Editing an antibody against a YqgE/AlgH family protein

The target is a YqgE/AlgH family protein from Bacteroidaceae, possibly a single domain of it. Its site combines hydrophobic residues on helices and strands with loops bearing several glutamates.

Target sequence: MNMQIFQVKSNRRTPTTGSLLLASPLLHDYHFARTVILTVTHSEEESMGLIINKNFRYRLYLNQLIPELAEGPVIPIYKGGPVERNTIFFIHTLADLEGAFDLKNGLYLNGNFEALQAYILEGNPIAEKMRFFAGYAGWGKGQLTDEIAEDSWIVSSPDGKQLLETPPNQMWEYCMSELGDPYRLWAKYPLYPSFN

Starting antibody Fv: VH: EVQLLESGGGLVQPGGSLRLSCAASGFTFSKYNMAWVRQAPGKGLEWVSRIHSRGSYKHYADSVKGRFTISRDNSKNTLYLQMNSLRAEDTAVYYCAGIKYNRGFIINFDRWKLDIHWGQGTLVTVSS VL: DIQMTQSPSSLSASVGDRVTITCRASQSILYYLAWYQQKPGKAPKLLIYKASTLQTGVPSRFSGSGSGTEFSLTISGLQPDDFATYYCQQLPGSSLTFGQGTKVEIK

Here is the predicted structure of the unmutated complex.
Amino acid sequence: MNMQIFQVKSNRRTPTTGSLLLASPLLHDYHFARTVILTVTHSEEESMGLIINKNFRYRLYLNQLIPELAEGPVIPIYKGGPVERNTIFFIHTLADLEGAFDLKNGLYLNGNFEALQAYILEGNPIAEKMRFFAGYAGWGKGQLTDEIAEDSWIVSSPDGKQLLETPPNQMWEYCMSELGDPYRLWAKYPLYPSFN
Amino acid sequence: EVQLLESGGGLVQPGGSLRLSCAASGFTFSKYNMAWVRQAPGKGLEWVSRIHSRGSYKHYADSVKGRFTISRDNSKNTLYLQMNSLRAEDTAVYYCAGIKYNRGFIINFDRWKLDIHWGQGTLVTVSS
Amino acid sequence: DIQMTQSPSSLSASVGDRVTITCRASQSILYYLAWYQQKPGKAPKLLIYKASTLQTGVPSRFSGSGSGTEFSLTISGLQPDDFATYYCQQLPGSSLTFGQGTKVEIK
Repeated sequence: MNMQIFQVKSNRRTPTTGSLLLASPLLHDYHFARTVILTVTHSEEESMGLIINKNFRYRLYLNQLIPELAEGPVIPIYKGGPVERNTIFFIHTLADLEGAFDLKNGLYLNGNFEALQAYILEGNPIAEKMRFFAGYAGWGKGQLTDEIAEDSWIVSSPDGKQLLETPPNQMWEYCMSELGDPYRLWAKYPLYPSFN
Repeated sequence: EVQLLESGGGLVQPGGSLRLSCAASGFTFSKYNMAWVRQAPGKGLEWVSRIHSRGSYKHYADSVKGRFTISRDNSKNTLYLQMNSLRAEDTAVYYCAGIKYNRGFIINFDRWKLDIHWGQGTLVTVSS
Repeated sequence: DIQMTQSPSSLSASVGDRVTITCRASQSILYYLAWYQQKPGKAPKLLIYKASTLQTGVPSRFSGSGSGTEFSLTISGLQPDDFATYYCQQLPGSSLTFGQGTKVEIK
């Protein structure tokens, strides 16, 4: 019997820009259980990422909070993390958007907001092309490295376009399964054990 | 100095056409959304139309939809309103307005300032 | 379009008075409301936006409050320069609807 498939461990890879941090199936923290975090930057001094698969408890919409877009389509805002919760971040596949930061995985972060407004208001496709977040996740000196060493995060290198095509509520299991065994098997663990 | 100067108003018969212009100076015109607002004699303010700073998105009040066309030429710092099929109720002073939401680099729900510029207006009279 | 209803349509007041003008939206506009002052023959002047944010250069005797559907403009210690017509407006979006105006006259 191969006992290693029953021991949840991080793959201990160093995240880079565009990597994913996949929450360990044994992580039961209310805020981070089954999260998928897109890494924006990682260094010894600090790291930044966006949670990309979590909704707010009360639905938030971009066209309600950004007056320039008030007449535009209904666009949901997702929970990006606890830091700077009133600040909008967006990821997208529009390579030509001026000032966008290349995440090295087929996605871009932010860019010229006036150009984005025009793109949206002209009725161009939004689904599977962009997603908006309020706030971000941050780690201090050595913190993310330590959390990986403690088996809290599994690191993957995604196809970023595929992430935008994946429903948020399926994303954690999808990303774990793409890593193959044993991660695919661990993705089938129940979130909370039943005692009945 | 910021200036918006409307021109092209005048007397026109019902069913006629007129083209208003608004010349902008003293600010970066291409950064501003533009609007037309009118005021009939002795009446309140009524918005007419708006256009996005990049020129691609346009919106109209129901009272003018299908008859008026807003446009802009950012290379000439000029806003236009083409008014067709004019009616007596279109008689008004027409104001040009420039509108910008100043956010800086960081997009925040609450931390932005409104910048708005108004022209002095041009009179359009629709009378037989 | 959203309807904006101002009240009263006119009022008479003396220098030094406190006056309050109300504006009701037909549906919630959150805090996206502006107040303008207009004098005869002049373009409107922005006083307040985001319901309560005072525009640069506007005297502190002007204040705004409200959210959702009910808003007010208050002038504390009315000055001669304040006799004018005041308009509320839904902030820019597809419908930039103005209230019908409130004329503030000298008593």

All structures and binding effects described here are computed, not measured. Numbering runs sequentially along each chain. Antibody residues are marked heavy-chain or light-chain, and their contact partners are always the target's. Each step edits the incumbent, the best design so far, and is compared with it.

1. What do heavy-chain Y57F and F105N do together with light-chain S94T? Computed binding goes up, and all three are carried forward. In CDR-H3, heavy-chain N105 touches N112 and hydrogen-bonds to the F113 backbone, where phenylalanine had no steady partner. Heavy-chain F57, in CDR-H2, still lies against E71 and L121, while light-chain T94 lets go of E71. New salt bridges from heavy-chain K31 to E114 and heavy-chain R50 to E71 may also help.

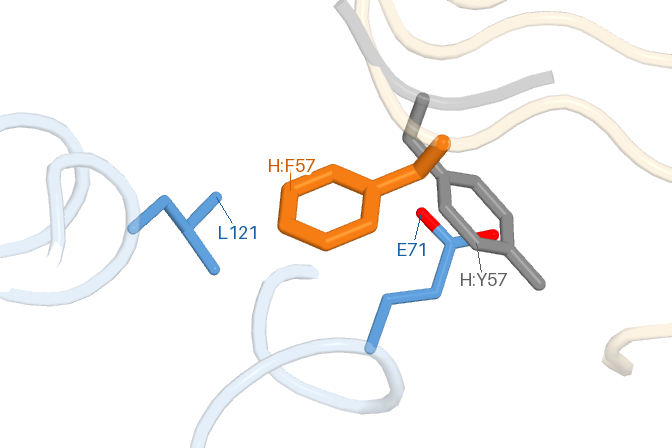
Heavy-chain Y57F beside E71 and L121, with the old side chain gray, the new one orange and target residues blue. Dashes in these pictures mark polar contacts in a single prediction; the text follows the consensus of the predictions, so the two can differ.

2. How does the antibody fare with heavy-chain F57N, Y101R, G104W and F109E? It is predicted to bind far more weakly, with no reliable placement on the target. Heavy-chain F109 had rested on L65, I66, N86 and I88, a mostly hydrophobic patch that probably suits glutamate poorly, though any of the four edits could contribute.

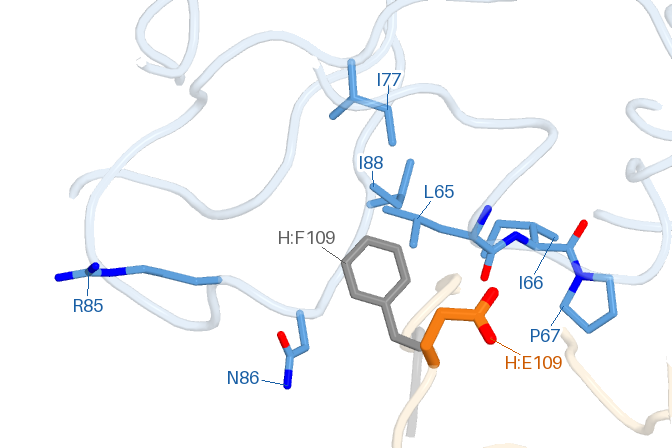
Heavy-chain F109E near L65, I66, N86 and I88.

3. What follows from heavy-chain F57Y, F109L and D110W? Computed binding is about level, so the incumbent stays. The tyrosine adds a hydrogen bond to the L121 backbone. The leucine keeps the backbone bond to N86 but misses I66 and I88, and the tryptophan leans on N86 where aspartate had hydrogen-bonded. Gains and losses may cancel.

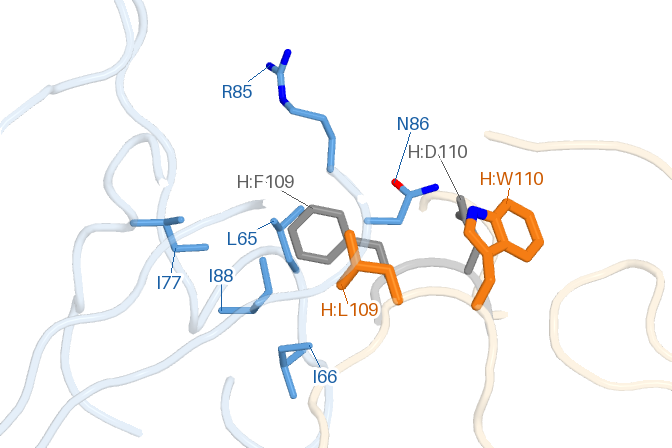
Heavy-chain F109L and D110W near L65, N86 and I88.

4. Where do heavy-chain R54K, F57W, I107M and D110P lead? Computed binding falls sharply, and the complex cannot be modelled with confidence. The edits reach a salt bridge from heavy-chain R54 to E122 and the hydrophobic contacts of heavy-chain I107. Proline might also distort the loop beside N86, but no cause is isolated.

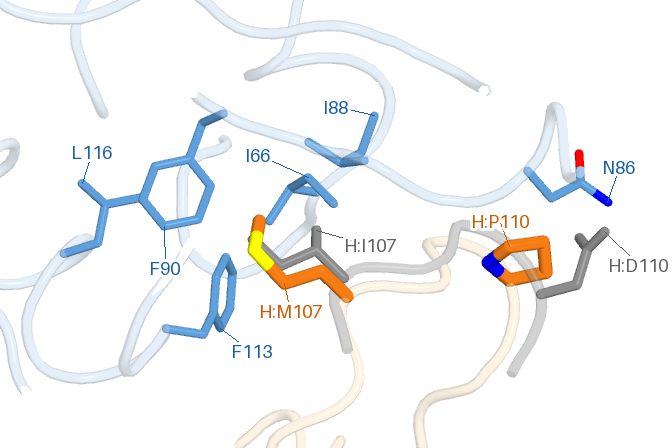
Heavy-chain I107M and D110P near N86, I88, F90 and F113.

5. What about heavy-chain Y101S and G104P with light-chain L30N? This variant is predicted to bind much more weakly and finds no dependable position. Serine lacks the ring that covered P67 and E68, and proline may restrict a loop shape that glycine allows near F113. The light-chain leucine had no stable contact to lose.

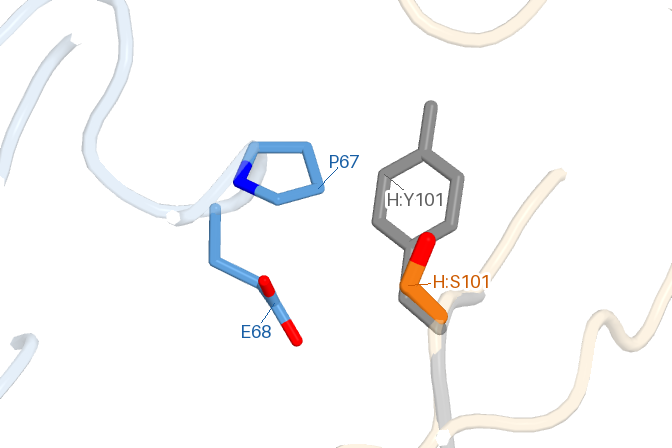
Heavy-chain Y101S beside P67 and E68.

6. What is the effect of heavy-chain H52S, K100H and D110L? Computed binding drops steeply. The small serine gives up contact with L121, and leucine cannot make aspartate's hydrogen bond to N86. The bond from heavy-chain N105 to the F113 backbone also goes. The new histidine hydrogen-bonds to E114, apparently without compensating.

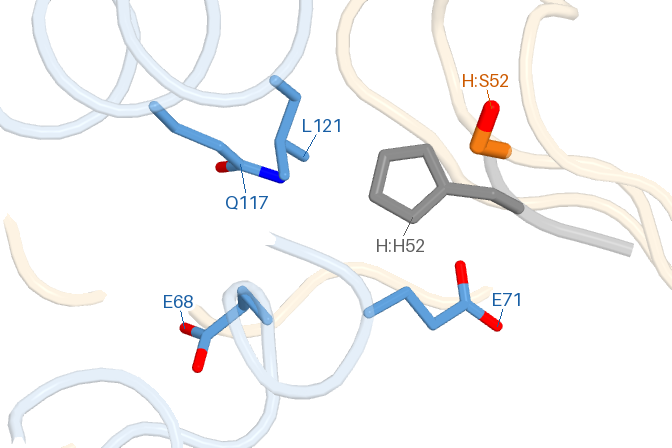
Heavy-chain H52S near Q117 and L121.

7. How do heavy-chain F57R, F109Q and D110T compare? The antibody is predicted to bind far more weakly, and its docking is uncertain. Two rings that lay against the target become flexible polar side chains. Glutamine, like glutamate earlier, is plausibly a poor partner for L65, I66 and I88.

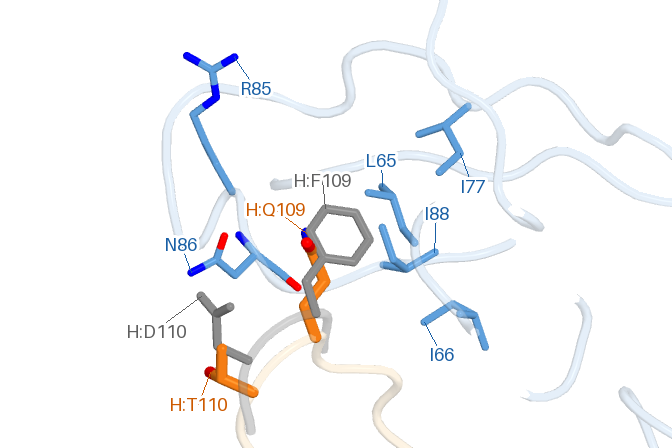
Heavy-chain F109Q and D110T near L65, I66, N86 and I88.

8. What happens with heavy-chain F109L and R111K plus light-chain P92K? The design is predicted to bind more tightly and becomes the incumbent. Light-chain K92, in CDR-L3, trades proline's contact with P67 for a hydrogen bond to the Q64 backbone. Heavy-chain G104 and N105 gain backbone bonds to F113 and G111. These may outweigh the leucine's shorter reach and the loss of arginine's links to E84 and T87.

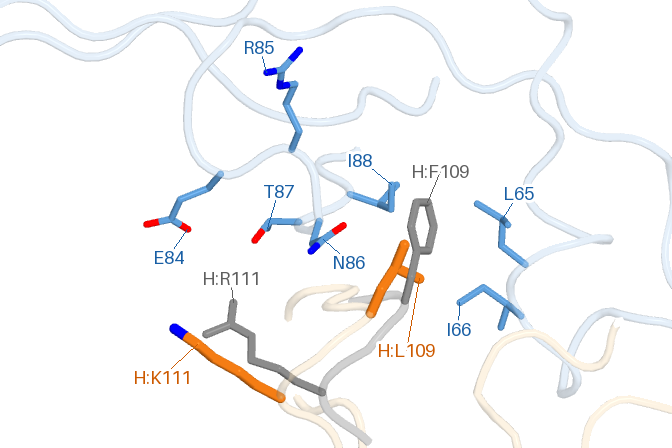
Heavy-chain F109L and R111K near L65, E84, N86 and T87.

9. What comes of heavy-chain I106F and I107M with light-chain L30I? Computed binding hardly moves, and the incumbent remains. The phenylalanine keeps T87 but loses F89 and N110. Methionine retains the I88 backbone bond and all of isoleucine's hydrophobic partners except I66, suggesting it was not by itself the trouble in step 4. Light-chain I30 still touches L65.

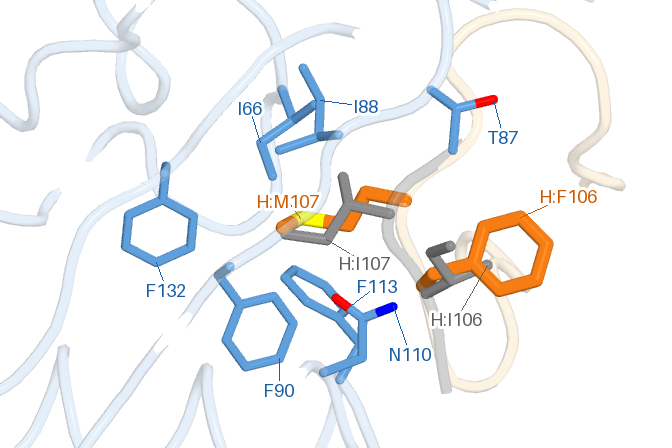
Heavy-chain I107M and I106F near T87, I88, F90 and F113.

10. How do heavy-chain H52N, F57Y and N105F affect the design? Computed binding is essentially unchanged, and none is kept. The phenylalanine spreads across E98, G99, G111 and N112 while preserving the G111 backbone bond, and the tyrosine adds contact with L121. Asparagine loses histidine's hydrogen bond to Q117, perhaps offsetting this.

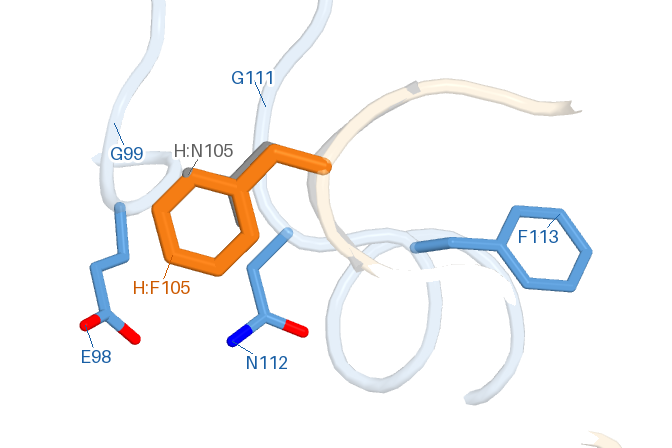
Heavy-chain N105F beside E98, G99, G111 and N112.

11. What results from heavy-chain F57V, R103F and N108Y with light-chain Y32F? Computed binding goes down a long way. Heavy-chain F103 still touches I66 and F113 but cannot form arginine's salt bridge with E68. Valine no longer reaches E71, heavy-chain Y108 loses the hydrogen bond to T87, and light-chain F32 loses the one to the L65 backbone. These polar losses probably add up.

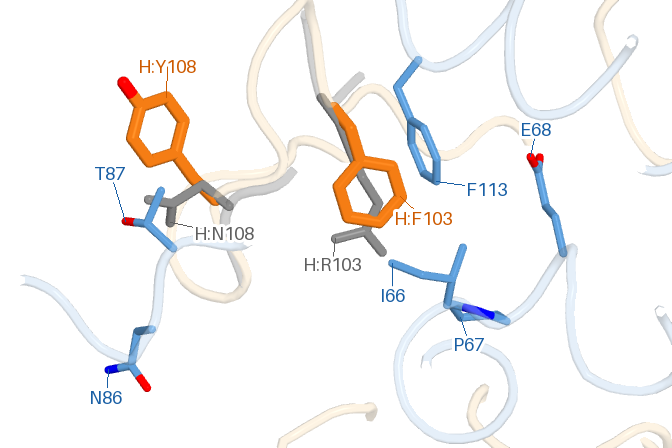
Heavy-chain R103F and N108Y near I66, E68, T87 and F113.

12. What if heavy-chain H52Q and G104Y join light-chain L30E and Y32F? Much weaker binding is predicted, without a trustworthy structure. Both light-chain edits, in CDR-L1, face L65: one puts a charge by its hydrophobic side chain, and the other removes the hydroxyl suited to its backbone. Tyrosine may also crowd the close approach of heavy-chain G104 to F113.

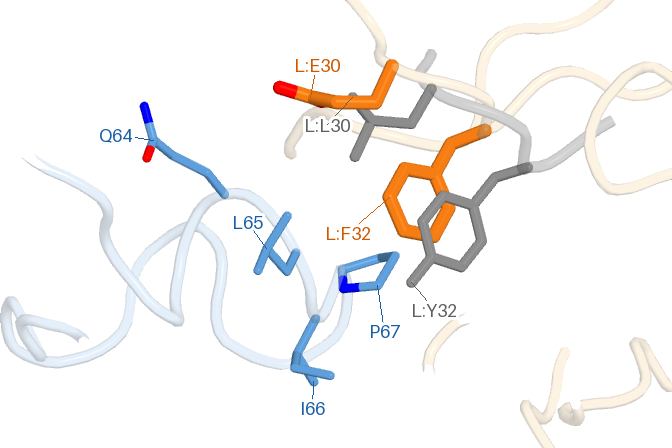
Light-chain Y32F and L30E near Q64, L65 and P67.

13. How does the design respond to heavy-chain F57V, R103Q and I106L? Computed binding declines greatly, leaving no credible bound arrangement. Glutamine lacks the charge that paired with E68, valine is short for reaching E71, and leucine reshapes a side chain that lay on T87, F89 and N110. Their separate effects are unknown.

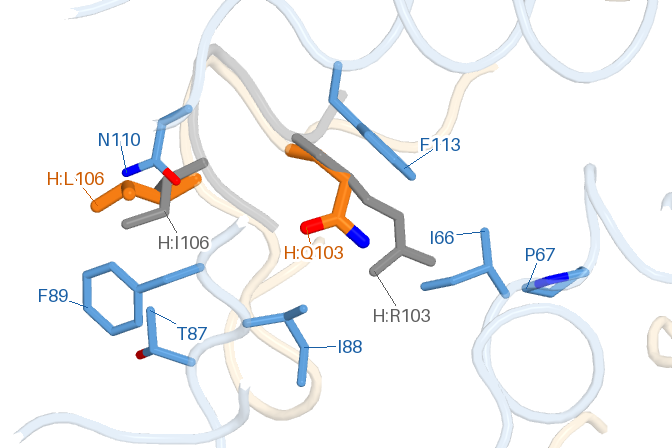
Heavy-chain R103Q and I106L near I66, T87, F89 and F113.

14. What do heavy-chain R103Y, N105T and D110T bring alongside light-chain Y32F? This combination is predicted to bind far more weakly. The tyrosine hydrogen-bonds to E68, but the salt bridge is gone. Heavy-chain T105 leaves G111, heavy-chain T110 merely touches N86, and light-chain F32 again cannot bond to L65. Similar shape seems a poor substitute for those bonds.

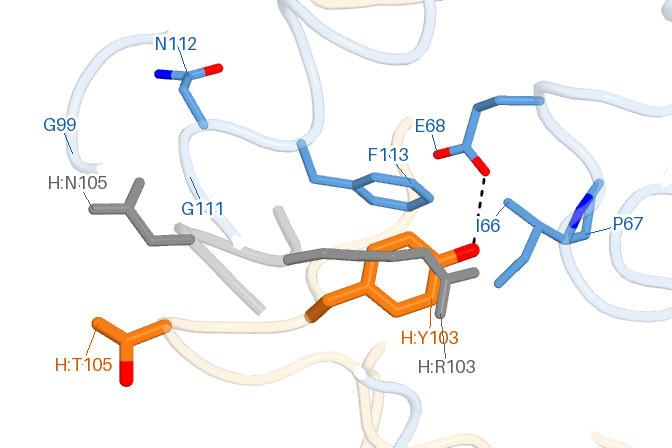
Heavy-chain R103Y and N105T near E68, G111 and F113.

15. What is the result of heavy-chain N33Y, K58A, K100R and L109F? Computed binding rises, making this the incumbent. Heavy-chain Y33, in CDR-H1, reaches E68 and hydrogen-bonds to its backbone, where asparagine had no steady contact. The restored phenylalanine regains I66 and I88. Arginine keeps lysine's salt bridge to E114, and alanine, like the lysine it replaces, makes no lasting contact. The two rings are the likeliest contributors.

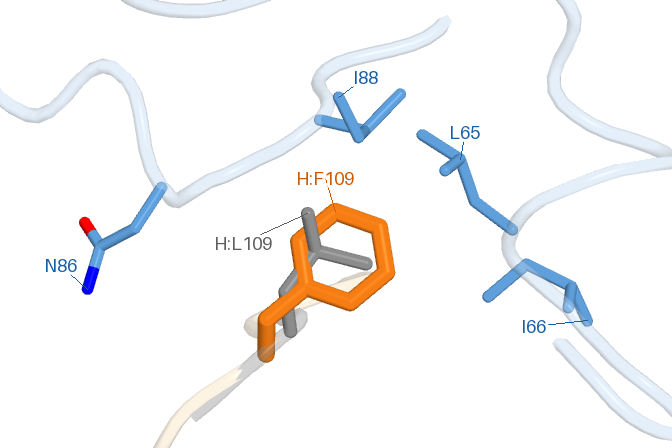
Heavy-chain L109F beside L65, I66, N86 and I88.

16. How does heavy-chain I107Y fare with light-chain Y32H and L91Q? The prediction is for much weaker binding. Tyrosine keeps the I88 backbone bond, but of isoleucine's partners L62, I88, F90, F113 and F132, its side chain touches only F113. It is probably too bulky or polar for this pocket. Light-chain H32 shifts the hydrogen bond from L65 to Q64, and light-chain Q91 loses a marginal touch on P67.

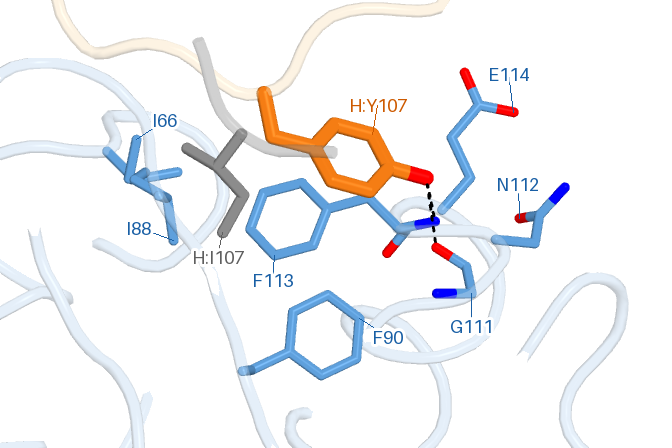
Heavy-chain I107Y near I88, F90 and F113.

17. What do heavy-chain F57Y and N105F do with light-chain K92Y? Computed binding stays about the same, so the incumbent stands. Heavy-chain F105 adds contact with E98 and G99 but loses the hydrogen bond to the N112 backbone, a seemingly even trade. Heavy-chain Y57 still touches E71, and light-chain Y92 bonds to the Q64 backbone as lysine did.

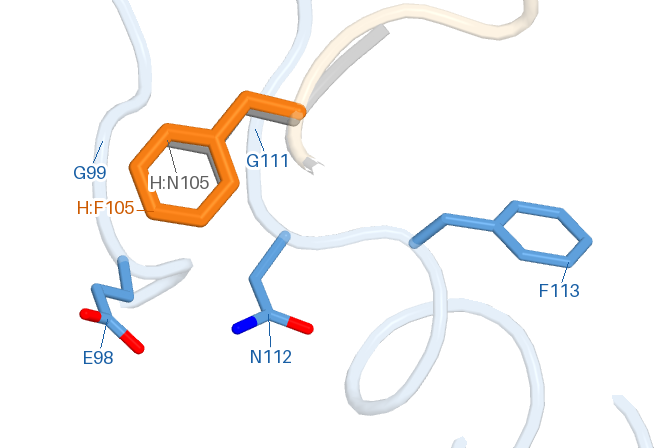
Heavy-chain N105F beside E98, G99, G111 and N112.

The best design comes from step 15. It has a confidently modelled interface and is predicted to bind far more tightly than the start. It carries heavy-chain N33Y, Y57F, K58A, K100R, F105N and R111K, plus light-chain P92K and S94T.

Final antibody Fv: VH: EVQLLESGGGLVQPGGSLRLSCAASGFTFSKYYMAWVRQAPGKGLEWVSRIHSRGSFAHYADSVKGRFTISRDNSKNTLYLQMNSLRAEDTAVYYCAGIRYNRGNIINFDKWKLDIHWGQGTLVTVSS VL: DIQMTQSPSSLSASVGDRVTITCRASQSILYYLAWYQQKPGKAPKLLIYKASTLQTGVPSRFSGSGSGTEFSLTISGLQPDDFATYYCQQLKGTSLTFGQGTKVEIK

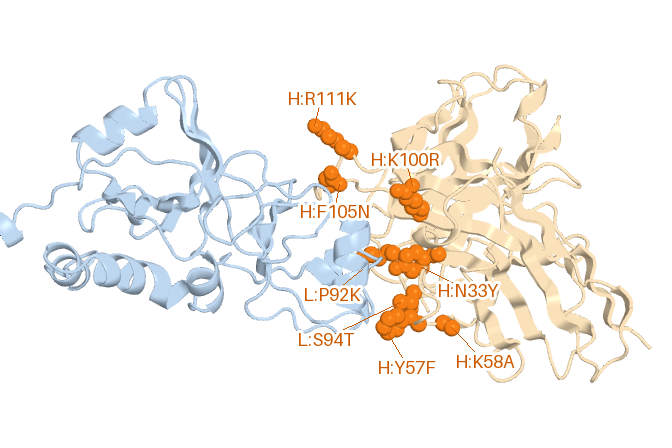
The final complex, with the target pale blue, the antibody pale orange and side chains that differ from the start as orange spheres.

What does this target want? Edits always came in groups, so preferences at single positions are inferences. The predictions favor a CDR-H3 that hydrogen-bonds to the backbone at N86, I88, G111 and F113 while covering the hydrophobic surface nearby. That calls for isoleucine or methionine at heavy-chain 107, phenylalanine or leucine at heavy-chain 109, and glycine at heavy-chain 104.

Around this core, they favor positive charges facing glutamates: heavy-chain R103 at E68, heavy-chain R50 at E71, heavy-chain R54 at E122, and heavy-chain K31 and R100 at E114. Tyrosines suit the L65 to E68 stretch, at heavy-chain 33 and 101 and light-chain 32. Heavy-chain 57 accepts phenylalanine or tyrosine, and heavy-chain 105 asparagine or phenylalanine.

The predictions argue against polar groups at heavy-chain 107 or 109, replacing heavy-chain G104, removing the charge of heavy-chain R103, and giving up the hydroxyl of light-chain Y32.